# Editing a minibinder against a Clostridioides DUF4116 protein

The target is a DUF4116 domain-containing protein from Clostridioides.

Target sequence: MKYIKDQTEEMCLESIKQNPFTIYYVNEQLDEICREALRQNKNTIEYIKDKEKYLEEFDIKYLKKQGKVREVIAIKENEEWLFTVGCQFKMTKEKFIYRIHTDNGGFNLSLGINVHRKVYLNFLEQFD

Starting binder sequence: SLKKELEDDVHQFVKLIMDVLDGDSDEEDYKMIVKLYKKLVKNKELKKVAEELYKRFKKGEVSKKEAILYKLRLFEIIKSMN

In silico complex, binder last:
């Protein structure tokens, strides 16, 4: 699919219905376009610019990248929160906590050990 | 389901490739790209497209926009499976 300068909402919605990850190419990510992509596949959140707008509606939580703290995306599947950080895909909360406390934690954070861990743990407090 | 697992594997594979292209990666990410590649090429319907993406990625010949095109092609193949 090529880049289209004069995209209409109807053209974008049709493209999204064929494949939701085409949202990557949408210039103006209008509200209904984002919602349609998320309804089809919540992983499209990674390509949505205004993520914060849709988080609660779609059972997604997000920790923004901050220096050496990597982005965390949490998606609720089958009543369970699953966490993705770099190559650590769909971890349970318990596994994420375990990884935060092990050497490097799979995040390759060679410095800032206590500060980075605290940021992740503070984020995790919302998932009781 | 098998399709959901393949879609997740494809998503993860391309996501890590894009992280590398953004300079936001470590050695564990590279190891996982290889692991996912080996898993994806076991599926004979996905093999050709996954190999093309991986080969071009290793040569430094793929952009993020191109990586997403490969993702779309892989998803269409999965969608057409019975």
């Amino acid at each position: 699919m090529k880049y289209i300068k004069d995209q209409t909402e109807e053209m974008c919605l049709e493209s999204i219905k064929q494949n939701p990850f085409t949202i990557y190419y949408v210039n103006e990510q209008l509200d209904e376009i984002c919602r349609e992509a998320l309804r089809q596949n919540k992983n499209t959140i990674e390509y949505i610019k205004d993520k914060e707008k849709y988080l609660e509606e779609f059972d997604i939580k997000y920790l923004k990248k901050q220096g050496k703290v990597r982005e965390v995306i949490a998606i609720k599947e089958n009543e369970e929160w699953l966490f993705t950080v770099g190559c650590q895909f769909k971890m349970t909360k318990e596994k994420f906590i375990y990884r935060i406390h092990t050497d490097n934690g799979g995040f390759n954070l060679s410095l800032g050990i206590n500060v980075h861990r605290k940021v992740y743990l503070n984020f995790l407090e919302q998932f009781d | 389901s098998l399709k959901k697992e393949l879609e997740d594997d494809v998503h993860q594979f391309v996501k890590l490739i894009m992280d590398v292209l953004d300079g936001d990666s470590d050695e564990e990410d590279y190891k996982m790209i290889v692991k996912l590649y080996k898993k994806l090429v076991k599926n004979k319907e996905l093999k050709k497209v996954a190999e093309e993406l991986y080969k071009r990625f290793k040569k430094g010949e793929v952009s993020k926009k191109e990586a997403i095109l490969y993702k779309l092609r892989l998803f269409e193949i999965i969608k057409s499976m019975n």

Nothing here is measured in a lab: the structures are predicted, and each effect is judged by a computed score for the interface.

## Round 1: Ile68→Leu

With Ile68→Leu, the binder underperforms the starting design in silico. Ile68, on helix 4, rests against three target tyrosines, Tyr24, Tyr25 and Tyr47. Leucine keeps the first two but loses Tyr47, which the binder's Met18 now touches. The two side chains are alike in size and hydrophobicity, so the cost probably comes from shape. Isoleucine stays.

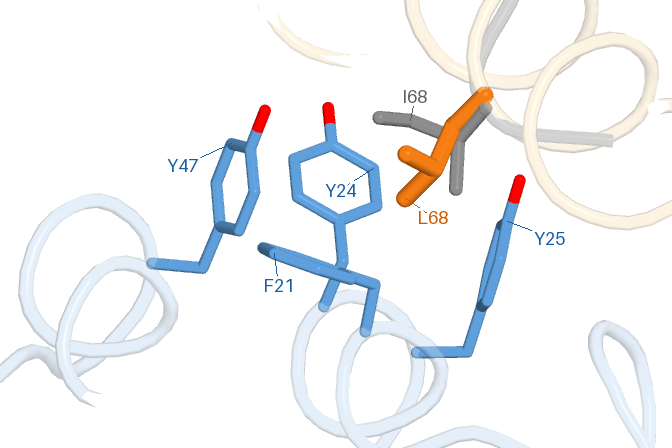
Ile68→Leu, with the old side chain in gray, the new one in orange, and target Phe21, Tyr24, Tyr25 and Tyr47 in blue. Each close-up shows one of several predicted models, with close polar atoms joined by dashes; the description keeps to bonds found in a majority of the models.

## Round 2: Asp8→Glu

Asp8→Glu leaves predicted binding about where it was. Either acid at this helix 1 position forms a salt bridge with target Lys90, so the extra methylene seems to matter little. Elsewhere, binder Asp19 pairs with target Arg70 and binder Leu72 reaches target Tyr25, while binder Met18 leaves target Tyr24. The edit is not kept.

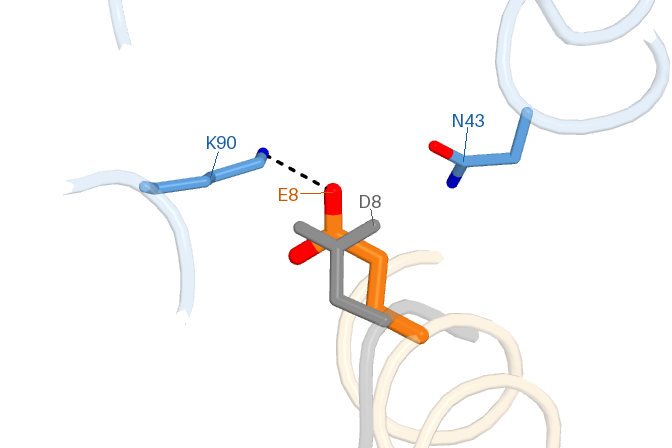
Asp8→Glu beside target Asn43 and Lys90.

## Round 3: Ile68→Met

Ile68→Met is predicted to boost binding, giving a new best design so far. Methionine touches target Tyr24, Tyr25 and Tyr47, just as isoleucine does, and binder Leu72 gains a contact with target Tyr25. Since position 68 has the same partners, the likely gain is in fit: an unbranched, flexible chain with a polarizable sulfur can settle well among aromatic rings.

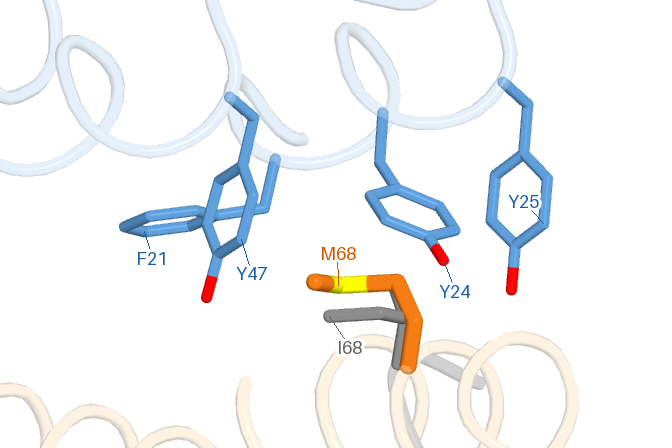
Ile68→Met among target Phe21, Tyr24, Tyr25 and Tyr47.

## Round 4: Asp24→Asn + Asp29→Glu + Lys71→Glu + Glu76→Tyr

The variant Asp24→Asn + Asp29→Glu + Lys71→Glu + Glu76→Tyr is expected to be a much weaker binder than the best design so far. In the loop after helix 1, Asp24 forms salt bridges with target Lys65 and Arg70 and a backbone hydrogen bond to the latter; neutral asparagine manages only a hydrogen bond to that lysine. On helix 2, Glu29 still pairs with target Arg70 but loses aspartate's hydrogen bond to the backbone of target Cys87.

On helix 4, Glu71 stays against target Phe21, and Tyr76 finds no lasting partner. Binder Glu28 gains contacts with target Cys87 and Arg99, while binder Leu16 leaves target Phe89. Disruption around target Arg70 is a plausible cause, though no edit is isolated. All four are dropped.

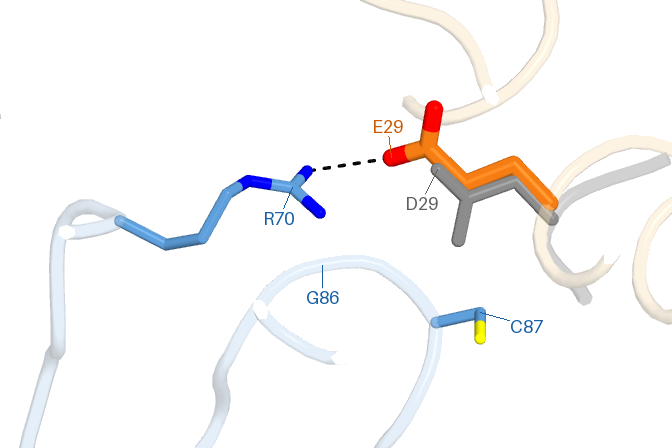
Asp29→Glu with target Arg70, Gly86 and Cys87.

## Round 5: Asp8→Glu

Tried now alongside Met68, Asp8→Glu is level with the best design so far by the score. Glutamate retains the salt bridge to target Lys90 and adds a hydrogen bond to target Asn43. That bond may only repay the cost of ordering a longer side chain. Asp8 remains.

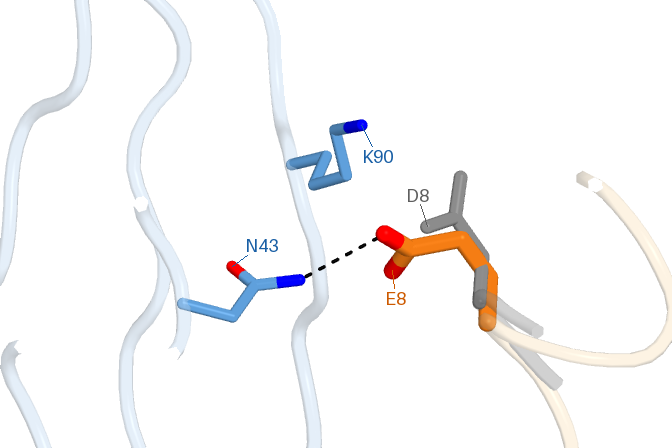
Asp8→Glu shown with target Asn43 and Lys90.

## Round 6: Lys71→Arg

Lys71→Arg is predicted to diminish binding and is set aside. Lysine lies against target Phe21; arginine does too, and also touches and hydrogen-bonds to target Tyr47. The charge is the same and the contacts look richer, so they do not explain the loss.

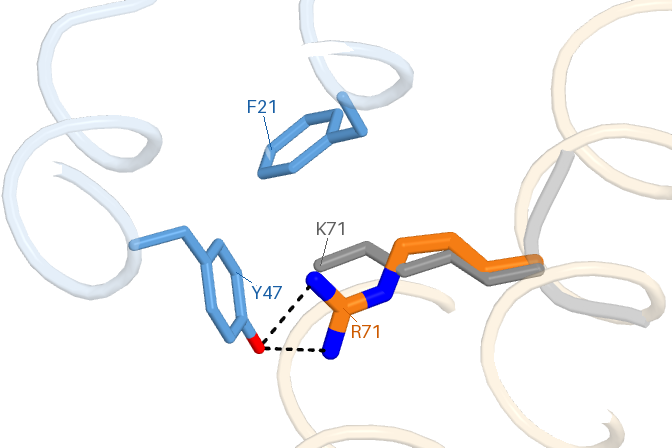
Lys71→Arg next to target Phe21 and Tyr47.

## Round 7: Leu72→Tyr

By the score, Leu72→Tyr is far inferior to the best design so far. From helix 4, leucine nestles among target Asn19, Phe21, Thr22 and Tyr25, with a backbone hydrogen bond to that asparagine. Tyrosine loses the bond and touches only Asn19, which suggests that its rigid ring is too large for the space. A new contact between binder Leu16 and target Gly86 does not compensate, and Leu72 stays.

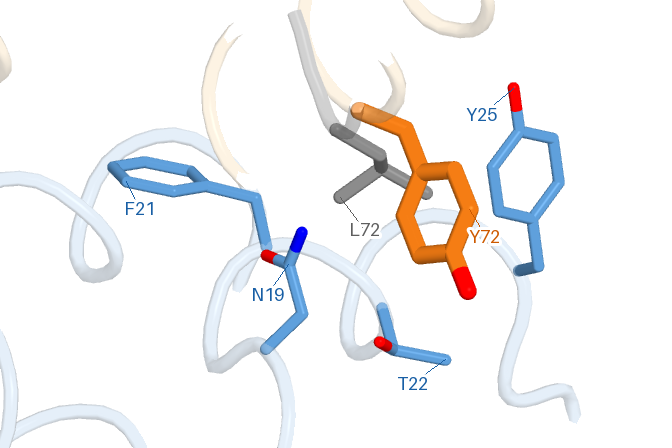
Leu72→Tyr with target Asn19, Phe21, Thr22 and Tyr25.

## Round 8: Asp19→Glu + Asp24→Glu + Lys64→Arg + Lys79→Ala

Together, Asp19→Glu + Asp24→Glu + Lys64→Arg + Lys79→Ala underperform by a wide margin in silico. Two marginal binder positions gain partners: Glu19 pairs with target Arg70, and Arg64 hydrogen-bonds to target Tyr24. Binder Lys15 also forms a salt bridge with target Glu46.

However, binder Glu24 loses the salt bridge to target Arg70, though it keeps the backbone bond and the pairing with target Lys65. Ala79 cannot make lysine's hydrogen bond to the backbone of target Gln18, and binder Leu16 leaves target Phe89. These losses may outweigh the gains, but their shares cannot be separated. The set is discarded.

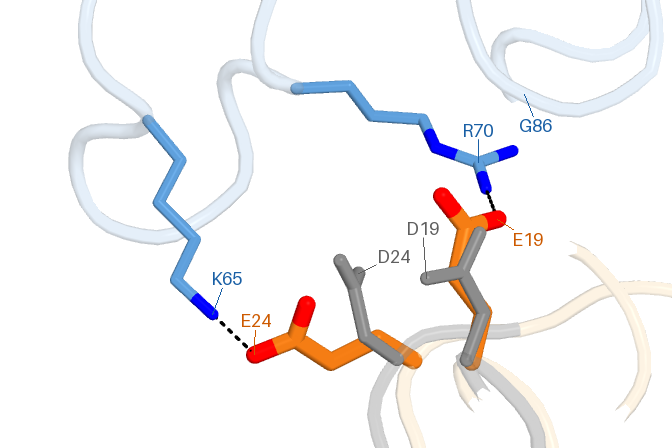
Asp24→Glu and Asp19→Glu with target Lys65, Arg70 and Gly86.

## Round 9: Phe75→Tyr

Predicted binding is essentially unchanged by Phe75→Tyr. Both rings project from helix 4 onto target Asn19 and Phe21. The added hydroxyl finds no hydrogen-bonding partner on the target and appears merely tolerated, so the edit is not carried forward.

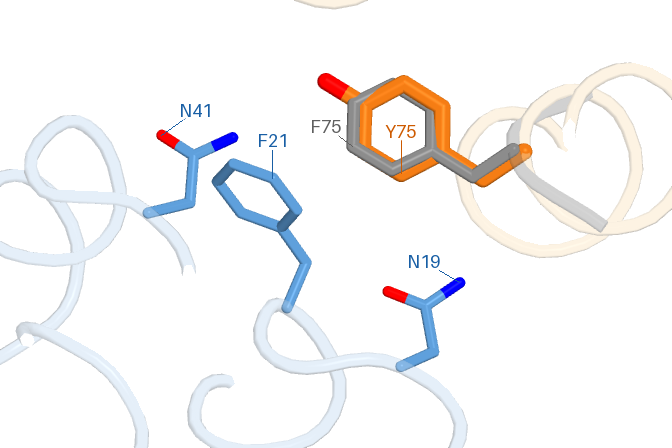
Phe75→Tyr near target Asn19, Phe21 and Asn41.

## Round 10: Met68→Glu

Met68→Glu is predicted to diminish binding sharply. Glutamate still reaches target Tyr24, Tyr25 and Tyr47, and even hydrogen-bonds to the last. The probable trouble is that a carboxylate tucked among these rings sheds water without gaining a countercharge, a cost that a hydrogen bond hardly covers. Methionine is retained.

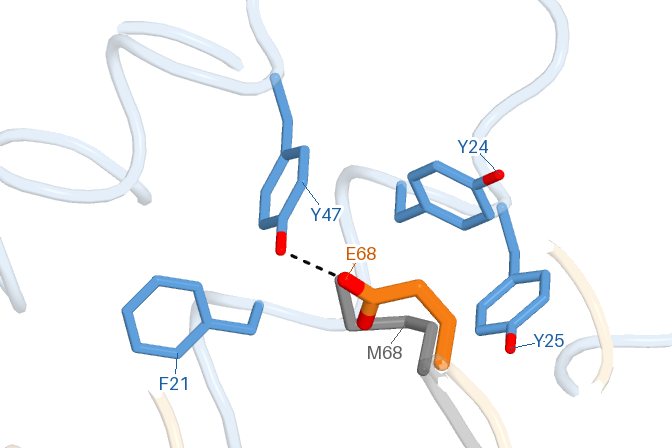
Met68→Glu among target Phe21, Tyr24, Tyr25 and Tyr47.

## Round 11: Asp8→Glu + Leu16→Lys + Asp29→Ser + Leu69→Phe

A design carrying Asp8→Glu + Leu16→Lys + Asp29→Ser + Leu69→Phe is expected to be a far weaker binder and is dropped. It cannot be placed reliably on the target, so only the old contacts offer clues. Lys16 puts a charge where leucine meets target Cys87 and Phe89, Ser29 removes an acid paired with target Arg70, and Phe69 adds bulk against target Tyr25. Asp8→Glu is neutral alone, so suspicion falls on the other three, separately or in combination.

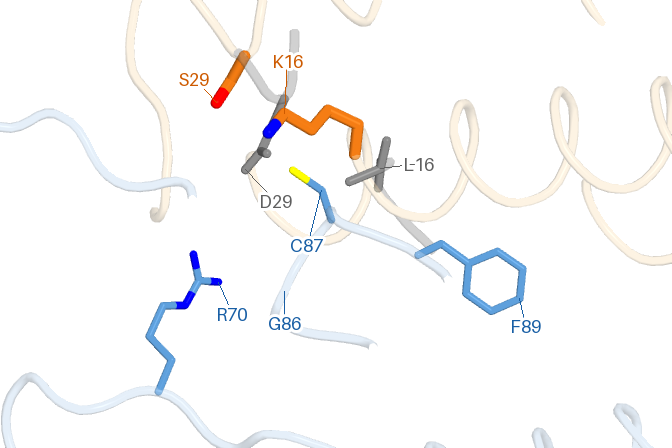
Leu16→Lys and Asp29→Ser with target Arg70, Gly86, Cys87 and Phe89.

## Round 12: Asp8→Ala + Lys15→His + Met68→Asn + Phe75→Leu

The combination Asp8→Ala + Lys15→His + Met68→Asn + Phe75→Leu is greatly inferior by the score and is not kept. Its modelled position is too uncertain for new contacts to be read. Ala8 has no charge to offer target Lys90, and His15 replaces the lysine lying against target Glu46. Asn68 brings a short polar group to the target's tyrosines, while Leu75 removes the ring beside target Asn19 and Phe21. Losing methionine is plausibly costly, but this variant cannot establish that.

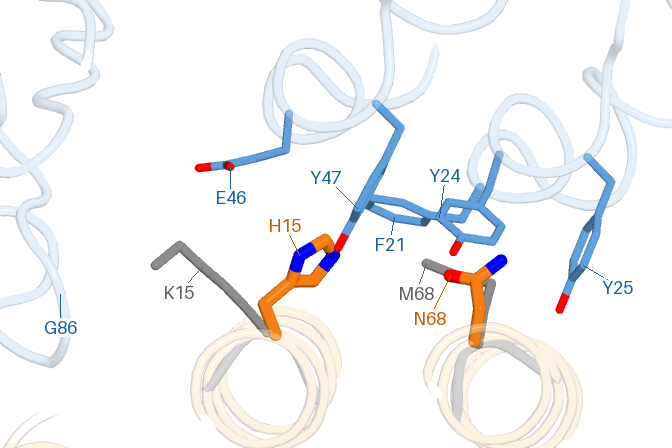
Met68→Asn and Lys15→His, overlaid on the earlier design's pose, with target Phe21, Tyr24, Tyr25, Glu46, Tyr47 and Gly86.

## Round 13: Lys4→Phe + Gln12→Asp + Lys65→Arg + Lys71→Glu

In silico, Lys4→Phe + Gln12→Asp + Lys65→Arg + Lys71→Glu heavily underperforms the best design so far. Again, no trustworthy arrangement of the complex emerges. Replacing binder Lys4 removes a positive charge near target Lys90, and Arg65 preserves the charge of the binder lysine that rests on target Tyr25. The other two edits put acids where the binder meets target Phe89 and Phe21, which may be unfavorable against aromatic rings. None is tested alone, and none is kept.

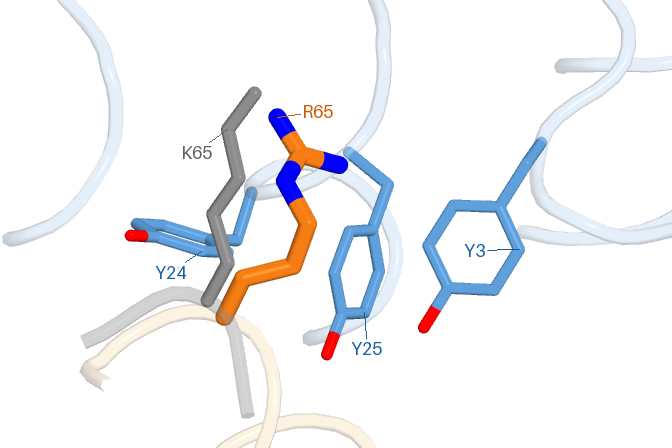
Binder Lys65→Arg with target Tyr3, Tyr24 and Tyr25.

## Round 14: Leu69→Val

Leu69→Val performs on a par with the best design so far in silico. The shorter side chain on helix 4 no longer leans on target Tyr25, but the backbone hydrogen bond to that residue survives. Binder Asp24 also loses its close packing against target Lys65. Leucine's bulk therefore looks dispensable here, although without a gain the edit is not adopted.

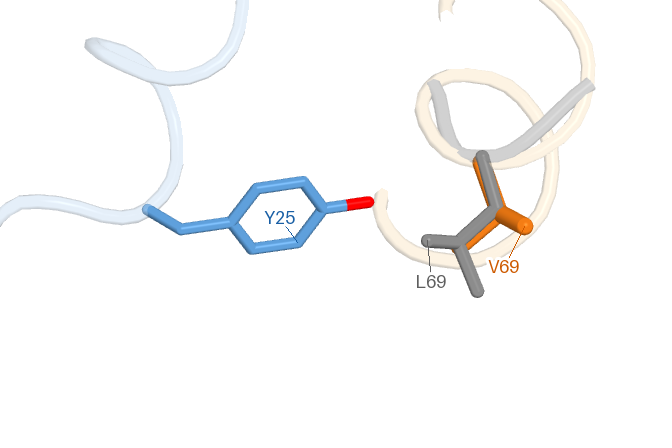
Leu69→Val beside target Tyr25.

## Round 15: Leu72→Gly

With Leu72→Gly, the design is expected to be a much weaker binder. Glycine only grazes target Asn19, giving up the backbone hydrogen bond and the contacts with target Phe21, Thr22 and Tyr25. It probably leaves a gap and may loosen the helix. Taken with the tyrosine result, this suggests a site suited to a medium-sized aliphatic group. The edit is discarded.

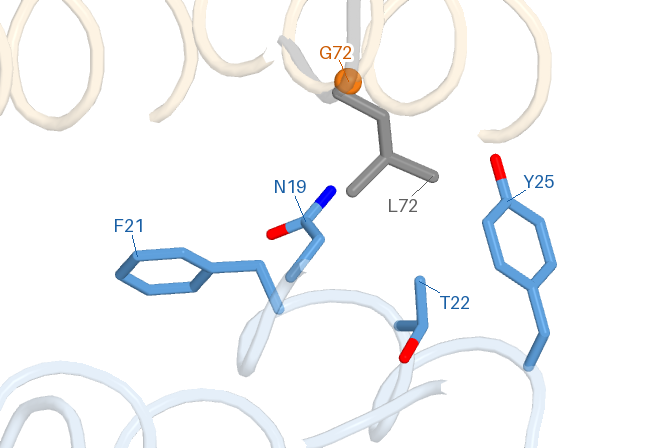
Leu72→Gly with target Asn19, Phe21, Thr22 and Tyr25.

## Round 16: Gln12→Asn + Lys15→Arg + Leu69→Gly + Leu72→Val

Gln12→Asn + Lys15→Arg + Leu69→Gly + Leu72→Val is superior by the score, and all four edits enter the best design so far. On helix 1, Asn12 keeps glutamine's contact with target Phe89, while Arg15 stays against target Glu46 and adds a hydrogen bond to the backbone of target Gly86. On helix 4, Gly69 retains only the backbone bond to target Tyr25. Val72 holds on to target Asn19 and Thr22, backbone bond included, but lets go of Phe21 and Tyr25.

Elsewhere, binder Leu16 and Leu36 gain contacts with target Gly86 and Phe89 respectively, and binder Lys79 bonds to the backbone of target Lys17. The arginine's reach may help, or a slimmer helix 4 may let the binder settle differently; no single edit can take the credit.

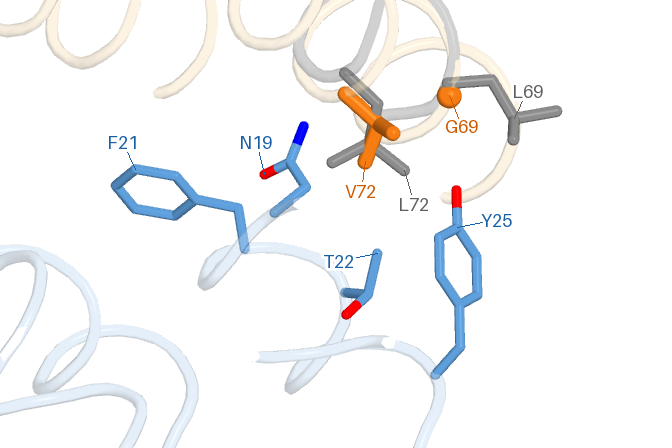
Leu72→Val and Leu69→Gly with target Asn19, Phe21, Thr22 and Tyr25.

## Round 17: Phe75→Asp

Phe75→Asp outperforms the best design so far in silico and is kept. The ring's contact with target Phe21 gives way to a hydrogen bond with target Asn19. Binder His11 now touches target Phe21 and Phe89, and binder Asp8 also reaches Phe89, while binder Leu16 and Met32 come away from it. Aspartate plausibly suits the asparagine's amide better than either aromatic side chain tried here, and removing the ring may give His11 room.

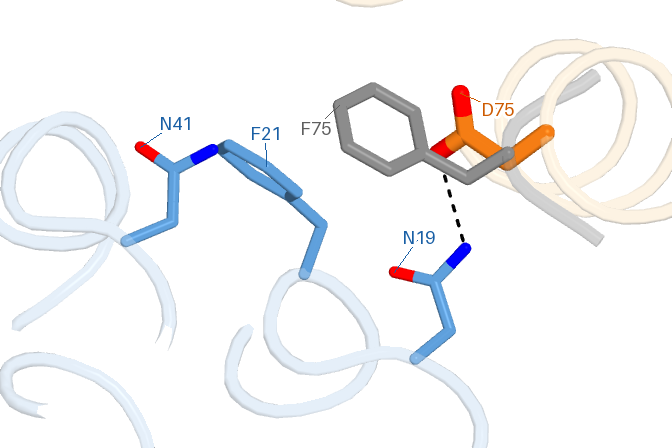
Phe75→Asp near target Asn19, Phe21 and Asn41.

## The final design

The overall best is the round 17 design, which carries Gln12→Asn + Lys15→Arg + Ile68→Met + Leu69→Gly + Leu72→Val + Phe75→Asp. It is expected to be a much stronger binder than the start, and its interface is predicted with confidence.

Final binder sequence: SLKKELEDDVHNFVRLIMDVLDGDSDEEDYKMIVKLYKKLVKNKELKKVAEELYKRFKKGEVSKKEAMGYKVRLDEIIKSMN

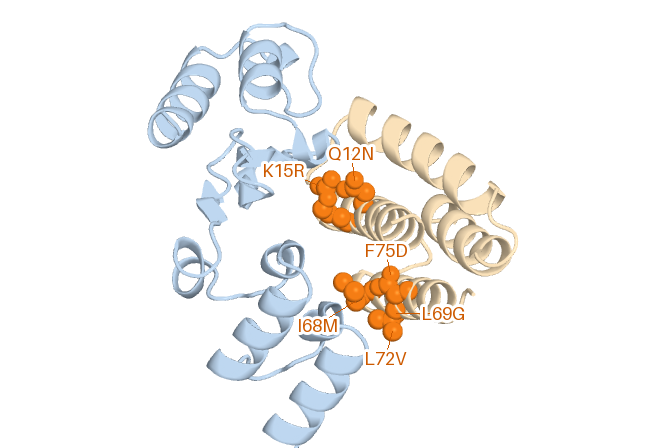
The whole final complex, with the target in pale blue, the binder in pale orange, and side chains that differ from the start as orange spheres.

## What this target wants from a binder

On helix 4, the predictions favor a flexible hydrophobic side chain at position 68, where methionine meets target Phe21, Tyr24, Tyr25 and Tyr47. Position 72 seems to suit leucine or valine, although valine is not among the final design's main contacts, and position 69 can be small. Further along, polar groups serve well: binder Asp75 bonds to target Asn19, and binder Lys79 to the backbone of target Gln18.

The favored design also keeps short acids at binder positions 24, 26 and 29 around target Arg70. Helix 1 supplies an acid at position 8 for target Lys90, His11 and Asn12 against target Phe89, Arg15 at target Glu46 and Gly86, and Leu16 on target Cys87. Apart from position 8, these preferences rest on modelled contacts and grouped edits.

The predictions argue most clearly against glutamate at binder position 68 and tyrosine or glycine at 72, and less strongly against leucine at 68 and arginine at 71. More tentatively, they disfavor altering the binder's aspartate cluster or introducing acids at 12 and 71 or a lysine at 16.